Biochemist: A proline in one of the target's loops has the binder's first and second helices both resting against it. The target is a lysozyme-like domain-containing protein from leotiomyceta fungi, possibly just one domain, and the binder is a 66-residue minibinder.

Target sequence: MQTHLTALLFLLPLLSNALPAQNSSPNPNLQTRAQKETQLTPKQIETIAPKSKSCESASSKDECATAAQAAPAISASFDKYKVHSRAEQAAVIGLMAFESEEFQYNRNHSPGVPGKGTRNMQSPTYNQKYASSLPDIADAAEQASSDADKVLDLLVDKTEYDFGSGAWFLTTQCGDDVRKQLQSGSEKGWKAYIRDCVGTEANRERRGYWERAVDALG

Starting binder: MYAFKFSSPGELRQTIEELIDFLERYGDSPQAPTVVRKLQALLERFGDQISPELQQEIRDALARFA

A model of the two together, with the target as the first chain:
Amino acid sequence: MQTHLTALLFLLPLLSNALPAQNSSPNPNLQTRAQKETQLTPKQIETIAPKSKSCESASSKDECATAAQAAPAISASFDKYKVHSRAEQAAVIGLMAFESEEFQYNRNHSPGVPGKGTRNMQSPTYNQKYASSLPDIADAAEQASSDADKVLDLLVDKTEYDFGSGAWFLTTQCGDDVRKQLQSGSEKGWKAYIRDCVGTEANRERRGYWERAVDALG
Amino acid sequence: MYAFKFSSPGELRQTIEELIDFLERYGDSPQAPTVVRKLQALLERFGDQISPELQQEIRDALARFA
């Protein structure tokens, strides 16, 4: 049983990240337009994840987030991690909607892997790495490294971190080839993201969330 | 009794692999006994749907961490 920690070492050459399309001149209108382009609305999230309209029926109300809470948090994660492609945004939102059961949960309950959580149900090993990347909690995450649930607690206690792991995973763990295929907007690119980066089946239910996300982001 | 819901053989396999990987990395944690019990339950309830190789990986993990 090989851990795939070695895959992490290949992240460094990946992204002399070209943010060149953002070019430009120091223009206040340009910054305003970039913010608008990354701002998701609650209605878009509700279209993708209808259960997120309300947390009143949630089995775990402390884990549930509404679309009104999710939309700005997801938008902020795309700004932070530079996920500006609509195709990438749709793939990440669709994944999170599926994994979190439409934002009802942020901890894994079936099968209930300790420390598995956040909105993309990130594994305990990746949550250790993710938490270590966050300056305000990196030391606490190191101190908690023998207890996967305590590391997860640090992440889910802050909405920013709870919703940031999907974009973090895409941009730090997926490699350039997968991201370029995903940026095409094609089904083939989406399948590459699910199979070769996320490491799971591109089944019908995941496709349904992805298709709704593509449609909602328009 | 654990509620396990699997929509495919791949999902069952992935679940088992995640639980074993947890024990390999966190075998000393307070949560390890619960994961041991979940693996035991999966082997008992779904053993005929689990490849012989993966069944042996479960048994090896149980021998180390149970």

Structural biologist: That is the target's Pro114, in the loop running from Ser110 to Lys116. The binder also reaches the target's Pro124 and Thr125, the stretch from Asp147 to Asp149, and Thr200 and Glu201. Every structure and outcome here is computed, with no affinity measured. Each mutant is compared with the template, meaning the best design so far.

Biochemist: The binder's Phe22, in helix 1, packs against the target's Val113 and Pro114, while its loop residue Ser29 grazes Ser146. Is Phe22→Tyr/Ser29→Met predicted to improve, impair or maintain binding?

Structural biologist: It likely impairs it greatly. Tyr22 keeps only Pro114, Met29 meets Asp147, and the binder's Tyr26 loses Pro124. A hydroxyl may suit this nonpolar patch poorly, but either mutation could be responsible.

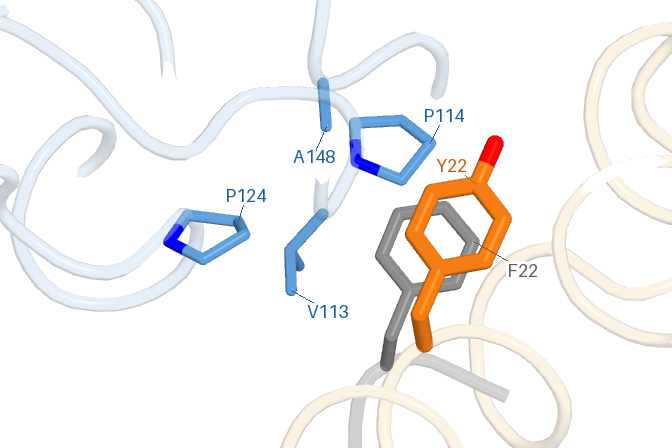
Phe22→Tyr near the target's Val113, Pro114, Pro124 and Ala148, with the old side chain gray, the new one orange and target residues blue. In every panel, a dashed line is a polar contact in that particular model; a bond that most other predictions lack is treated as absent in the text.

Biochemist: The binder's loop residue Lys5 only brushes the target's Ser110. Does Lys5→Ser/Ser29→Tyr reduce the modelled affinity?

Structural biologist: Yes, it is predicted to. Ser5's backbone hydrogen-bonds to Ser110, and Tyr29 lies along the target from Ser145 to Ala148. However, the binder's Phe22 loses Val113 and its Arg25 loses Thr125, so the new contacts may come at the expense of better ones.

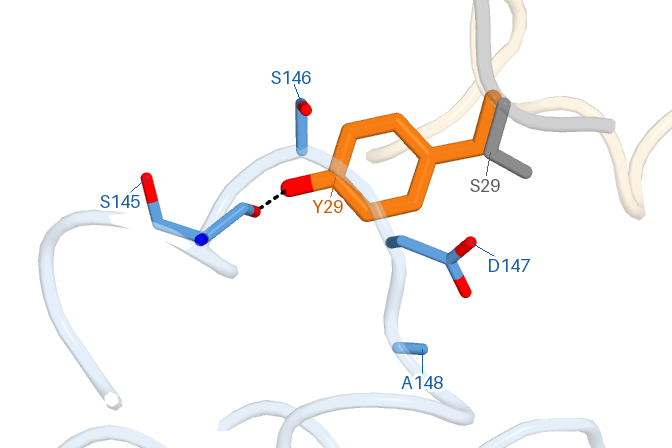
Ser29→Tyr beside the target's Ser145, Ser146, Asp147 and Ala148.

Biochemist: In helix 1, Gln14 hydrogen-bonds to the target's Thr200, Arg25 does so to Thr125, and Ile20 has no steady contact. Would Gln14→Lys/Ile20→Leu/Arg25→Asp be expected to raise or lower binding?

Structural biologist: Neither, most likely. Both hydrogen bonds go, though Asp25 still rests on Thr125. Lys14 just skims the target and Leu20 makes no lasting contact. Those bonds seem dispensable.

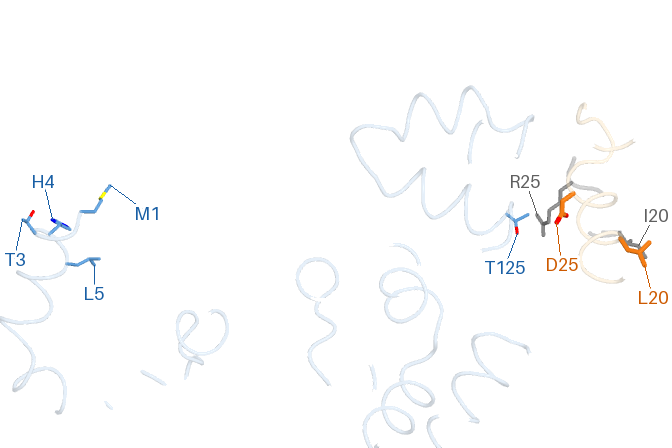
Arg25→Asp and Ile20→Leu, with the target's Met1, Thr3, His4, Leu5 and Thr125.

Biochemist: What is the expected outcome of Phe22→Val alone, replacing the ring on Val113 and Pro114?

Structural biologist: Binding is likely impaired. Val22 touches Pro114 and Pro124, but the binder shifts, and its Gln14 and Tyr26 lose their hydrogen bonds. A small branched side chain probably cannot fill the ring's space.

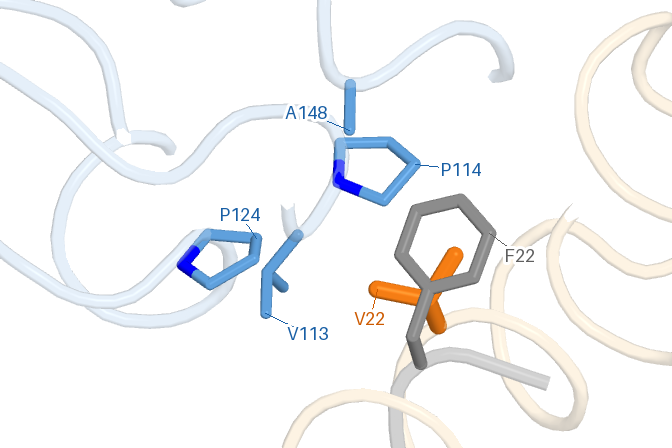
Phe22→Val among the target's Val113, Pro114, Pro124 and Ala148.

Biochemist: Estimate the effect of Gln14→Arg, at the residue hydrogen-bonded to the target's Thr200.

Structural biologist: It likely improves binding, and this mutant becomes the template. Arg14 packs against the target's Glu201 and forms a salt bridge with it, while the binder's Glu18 gains Val113. Arginine's reach and charge plausibly suit this acidic edge.

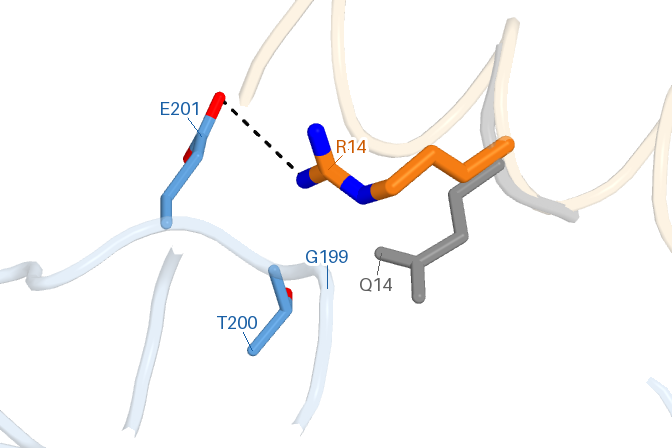
Gln14→Arg near the target's Gly199, Thr200 and Glu201.

Biochemist: The binder's Phe22 now rests on Pro114, its Ser29 grazes Ser146, and its Pro30 grazes Ser146 and Asp147. Does Phe22→Met/Ser29→Asp/Pro30→Ser reduce the computed affinity?

Structural biologist: Yes, sharply, by prediction. The binder cannot be placed with any confidence, so there are no contacts to read. Losing the ring, adding an acid near Asp147 and loosening the loop are all possible causes.

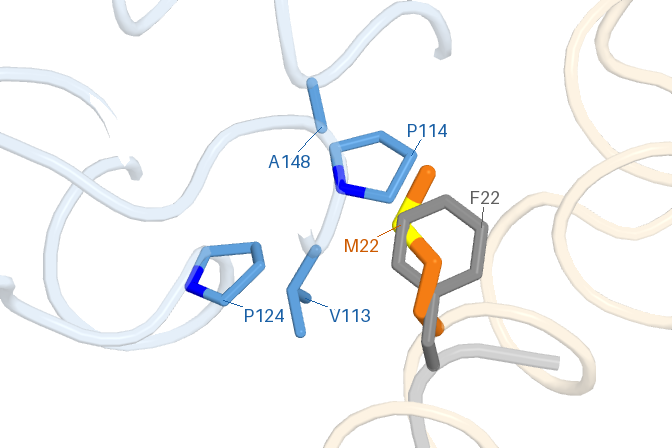
Phe22→Met with the target's Val113, Pro114, Pro124 and Ala148.

Biochemist: The binder's loop residue Ser8 hydrogen-bonds to Glu201. In helix 1, Glu18 touches Val113 and forms a salt bridge with Lys116, and Leu19 brushes Val113. Is Ser8→Ala/Glu18→Lys/Leu19→Val predicted to raise or lower binding?

Structural biologist: Lower it a great deal, most likely. No reliable binding arrangement emerges. Lys18 would face the target's Lys116, turning attraction into repulsion, although the other mutations may contribute.

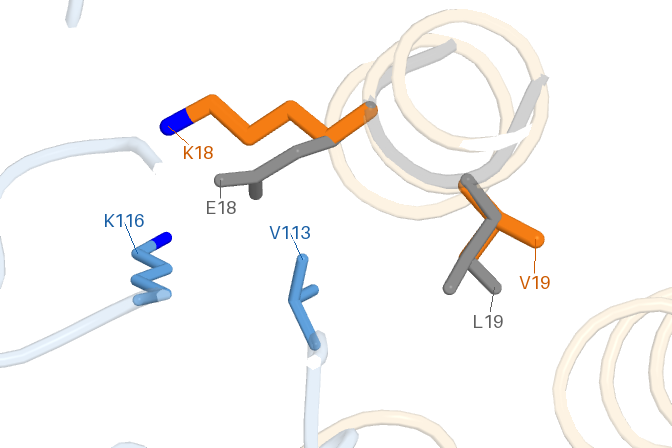
Glu18→Lys and Leu19→Val, with the mutant overlaid on the template's pose, near the target's Val113 and Lys116.

Biochemist: In the binder's loops, Ala3 skims Ser110, and Tyr26 touches Pro124 and Ala148, hydrogen-bonding to Pro124's backbone. In helix 2, Lys38 hydrogen-bonds to the backbone of Pro111 and Gly112. What is expected of Ala3→Asn/Tyr26→Phe/Lys38→Met?

Structural biologist: Binding is likely improved, and all three carry forward. Asn3 makes a backbone hydrogen bond to Ser110, Phe26 lies against Pro124, Thr125 and Gln128, and Met38 against Gly112. The binder's Phe4, Leu19 and Phe22 also gain packing. A snugger nonpolar fit may explain it, but no single mutation can be credited.

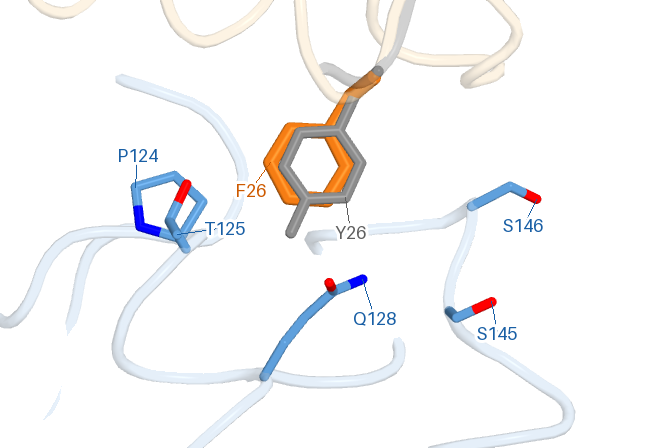
Tyr26→Phe, with the old binder overlaid on the new pose, near the target's Pro124, Thr125, Gln128, Ser145 and Ser146.

Biochemist: The binder's Arg14 now hydrogen-bonds to Thr200 as well as pairing with Glu201, and its loop residue Asp28 grazes Ser146. Is Arg14→Met/Asp28→Gln expected to improve, impair or maintain binding?

Structural biologist: It likely maintains it, so the template stays. Met14 still packs against Thr200, and Gln28 has no steady partner. The salt bridge disappears at little apparent cost, so a long side chain reaching the target may matter as much as charge.

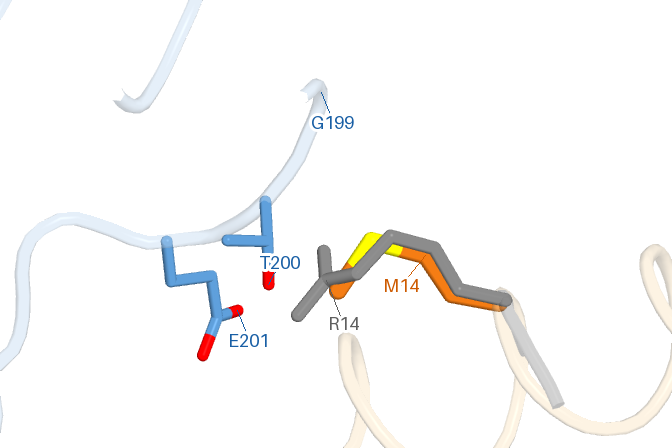
Arg14→Met beside the target's Gly199, Thr200 and Glu201.

Biochemist: Glu17, in helix 1, makes no lasting contact with the target. Does Glu17→Lys reduce the modelled affinity?

Structural biologist: No, it is predicted to raise it, and Lys17 joins the template. It makes no lasting contact either, so the contacts offer no direct explanation. Elsewhere, the binder's Glu11 gains a hydrogen bond to Thr200 and its Ser8 packs against Glu201, while its Phe22 slips off Pro114.

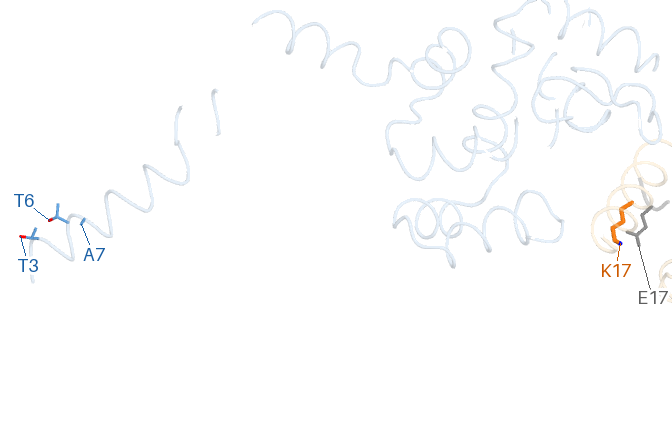
Glu17→Lys with the target's Thr3, Thr6 and Ala7.

Biochemist: The binder's loop residue Tyr2 brushes Pro111, and its Arg25 rests on Thr125. Would Tyr2→Ile/Arg25→Ala be expected to raise or lower binding?

Structural biologist: Raise it, most likely, and both are kept. Ile2 packs against Pro111, Ala25 hardly reaches Thr125, and the binder's Met38 gains Pro114, though Asn3 loses its hydrogen bond. Nonpolar cover for the proline loop may help, but the two mutations cannot be separated.

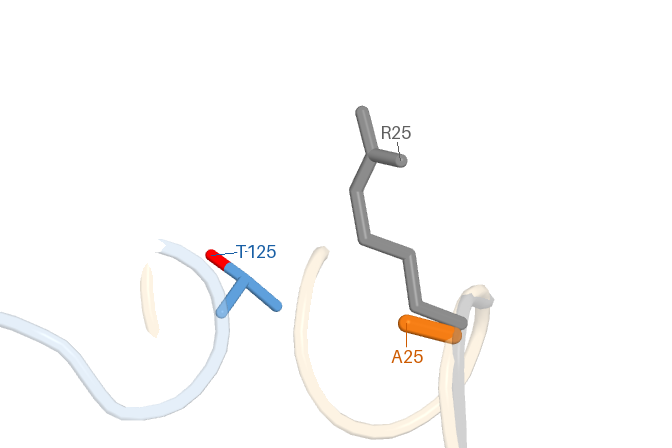
Arg25→Ala beside the target's Thr125.

Biochemist: Gly10, in helix 1, sits lightly against the target's Gly199, Thr200 and Glu201. What is the expected outcome of Gly10→Asn?

Structural biologist: Binding is likely much impaired. Asn10 hydrogen-bonds to Glu201, but the binder's Ser8 loses its packing there and Ile2 leaves Pro111. Glycine probably allows a close approach that this side chain obstructs.

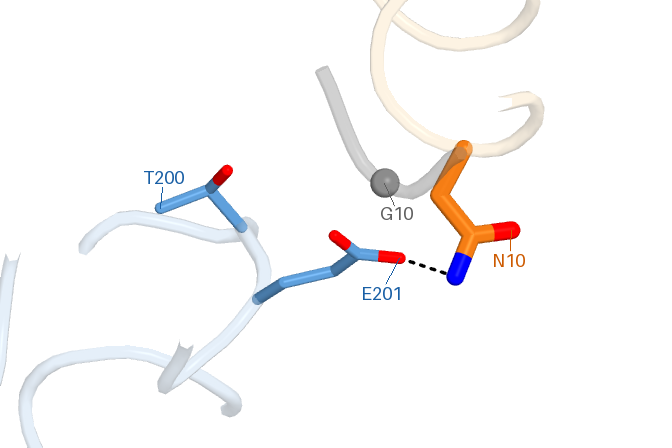
Gly10→Asn against the target's Thr200 and Glu201.

Biochemist: The binder's Arg14 now pairs with Glu99 and rests on Thr200, near the positive Lys116 and Arg206. Its Phe26 touches Pro124, Thr125 and Gln128, and its Pro30 touches Asp147. Estimate the effect of Arg14→Phe/Phe26→Ile/Pro30→Ala.

Structural biologist: It likely impairs binding. Phe14 keeps Thr200 without the salt bridge, while Ile26 and Ala30 both lose hold of the target. Since methionine at 14 is tolerated, I suspect the lost loop packing, though that is unproven.

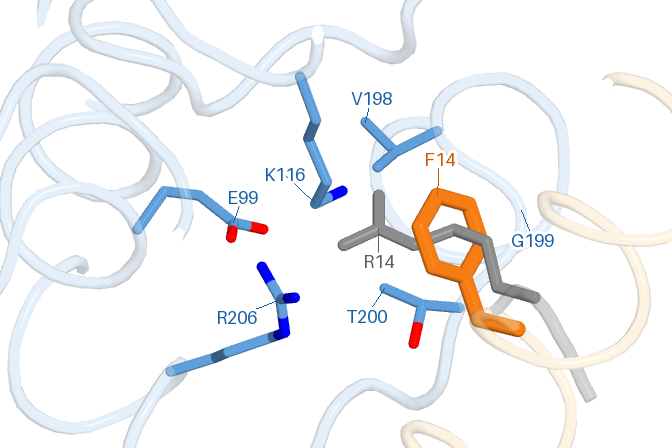
Arg14→Phe among the target's Glu99, Lys116, Val198, Gly199, Thr200 and Arg206.

Biochemist: In helix 1, Arg13 forms a salt bridge with the target's Glu201, and Asp21 skims Thr125. Does Arg13→Glu/Asp21→Pro reduce the computed affinity?

Structural biologist: Yes, according to the prediction. Glu13 has no steady partner, Pro21 still skims Thr125, and the binder's Glu11 loses its backbone hydrogen bond to Thr200. Either the reversed charge or a proline distorting the helix could account for it.

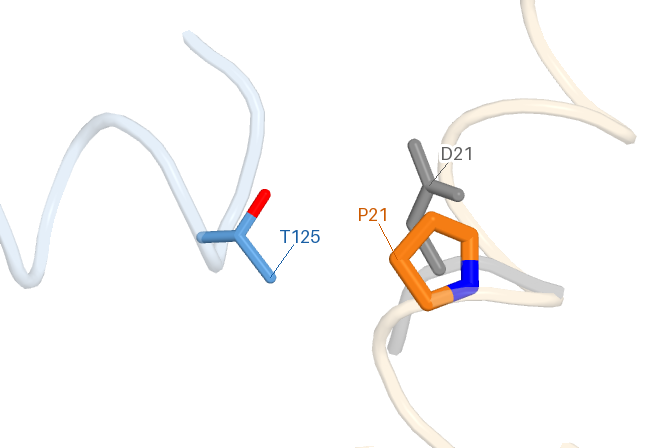
Asp21→Pro near the target's Thr125.

Biochemist: Is Arg14→Lys, at the residue pairing with the target's Glu99 and resting on Thr200, predicted to raise or lower binding?

Structural biologist: It would likely leave it unchanged. Lys14 packs against Val198 and stays near Lys116, without the salt bridge. With both charges nearby on the target, that bridge may bring little net benefit. Arginine stays.

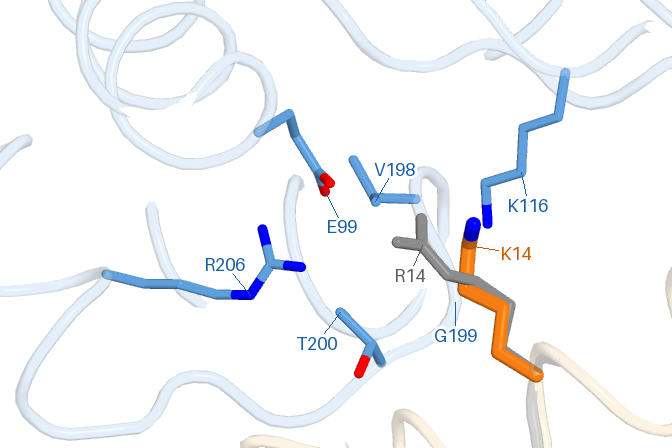
Arg14→Lys among the target's Glu99, Lys116, Val198, Gly199, Thr200 and Arg206.

Biochemist: The binder's Lys5 brushes Ser110, and its Met38 lies along the loop from Pro111 to Pro114. What is expected of Lys5→Met/Met38→Ile?

Structural biologist: Binding is likely comparable, and the template stands. Ile38 keeps only Pro111, but Met5 packs against Ser110 and the binder's Thr15 regains Pro111. The gains and losses may cancel.

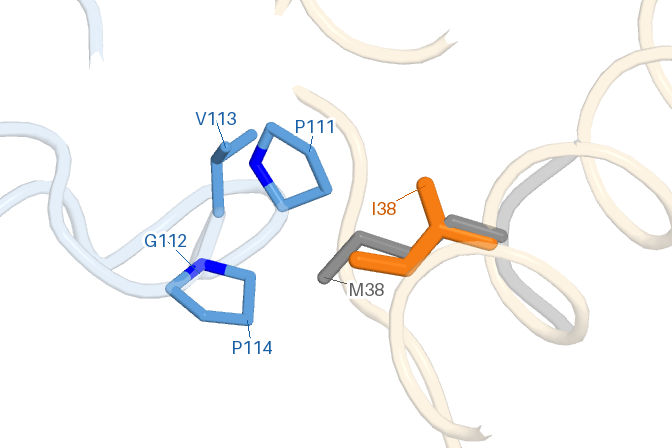
Met38→Ile along the target's Pro111, Gly112, Val113 and Pro114.

Biochemist: The binder's Phe26 touches Pro124, Thr125 and Gln128, and its Asp28 grazes Ser146. Gln31, in helix 2, packs against Pro114 and Asp149 and hydrogen-bonds to Asp147 and Ala148's backbone. Is Phe26→Ile/Asp28→Gly/Gln31→Glu predicted to improve, impair or maintain binding?

Structural biologist: It likely impairs it severely. Ile26 and Gly28 make no steady contact. Glu31 keeps the backbone bond but puts a negative charge against Asp147, and it leaves Pro114 and Asp149. Repulsion probably compounds the loss of the ring.

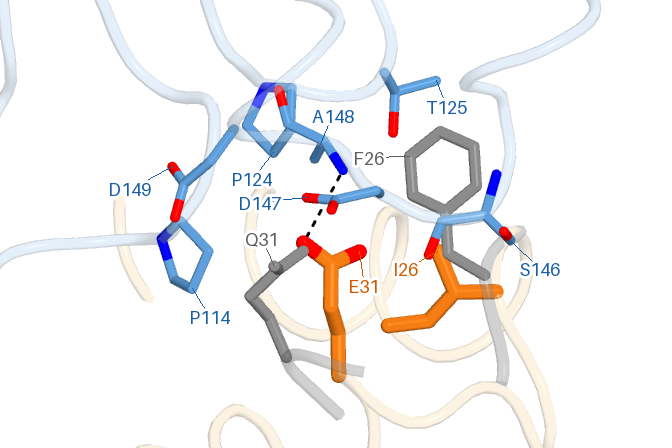
Gln31→Glu and Phe26→Ile with the target's Pro114, Pro124, Thr125, Ser146, Asp147, Ala148 and Asp149.

Biochemist: The binder's Ser8 hydrogen-bonds to Glu201. Its Glu11, in helix 1, lies near Glu99, hydrogen-bonds to Thr200 and forms a salt bridge with Arg206. Does Ser8→Ala/Glu11→Ser reduce the modelled affinity?

Structural biologist: Yes, the predicted drop is large. Ala8 only grazes Glu201 and Asn203, Ser11 has no steady partner, and the binder's Ile2 leaves Pro111. Together, the original side chains seem to fasten this end of the interface.

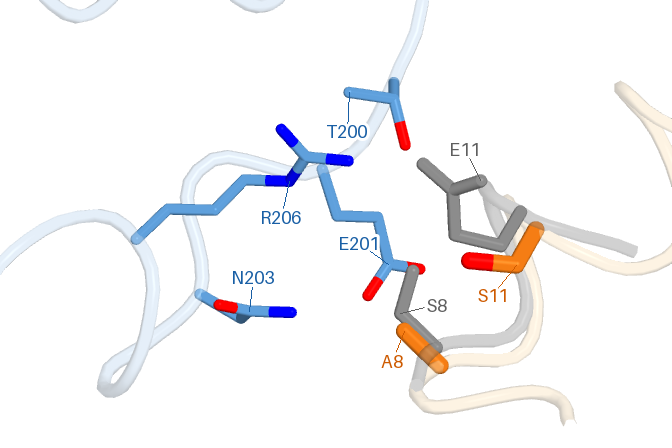
Glu11→Ser and Ser8→Ala near the target's Thr200, Glu201, Asn203 and Arg206.

Biochemist: Which design comes out best overall?

Structural biologist: The one carrying Tyr2→Ile/Ala3→Asn/Gln14→Arg/Glu17→Lys/Arg25→Ala/Tyr26→Phe/Lys38→Met. It is predicted to bind far better than the starting binder, with a confidently modelled interface.

Final binder: MINFKFSSPGELRRTIKELIDFLEAFGDSPQAPTVVRMLQALLERFGDQISPELQQEIRDALARFA

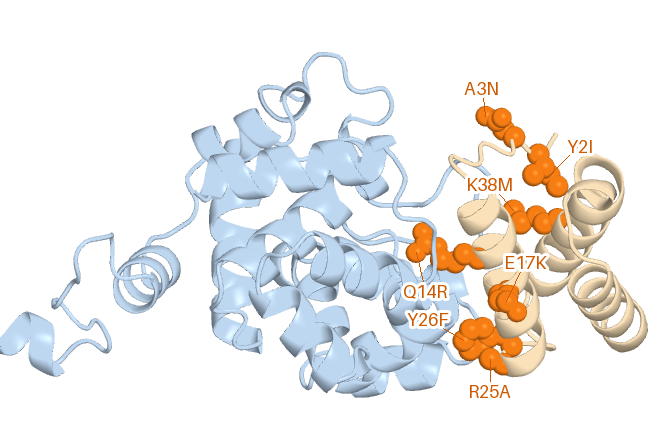
The final complex, with the target pale blue, the binder pale orange and the side chains that differ from the start as orange spheres.

Biochemist: So what does this target want from a binder?

Structural biologist: The predictions favor nonpolar cover for the target's loop from Pro111 to Pro114, supplied by the binder's Ile2, Phe4, Leu19, Val35 and Met38. They favor phenylalanine at 22 and 26, spanning the target's Pro114, Pro124, Gln128 and Ala148, and a neutral hydrogen-bonding Gln31 beside its Asp147 and Asp149.

In the polar region, they favor the binder's Ser8 and Arg13 facing Glu201, Glu11 facing Thr200 and Arg206, and Glu18 facing Lys116. Position 10 does best as glycine, and 14 takes a long side chain such as arginine, lysine or methionine. Lysine is preferred to glutamate at 17 for unclear reasons, while 25 seems forgiving.

They argue against shrinking either ring, adding bulk at 10 or 29, putting proline in the middle of helix 1, and placing like charges at 13, 18 or 31 against their target partners. Apart from those for 10 and 22, these warnings rest on combined mutations and are less certain.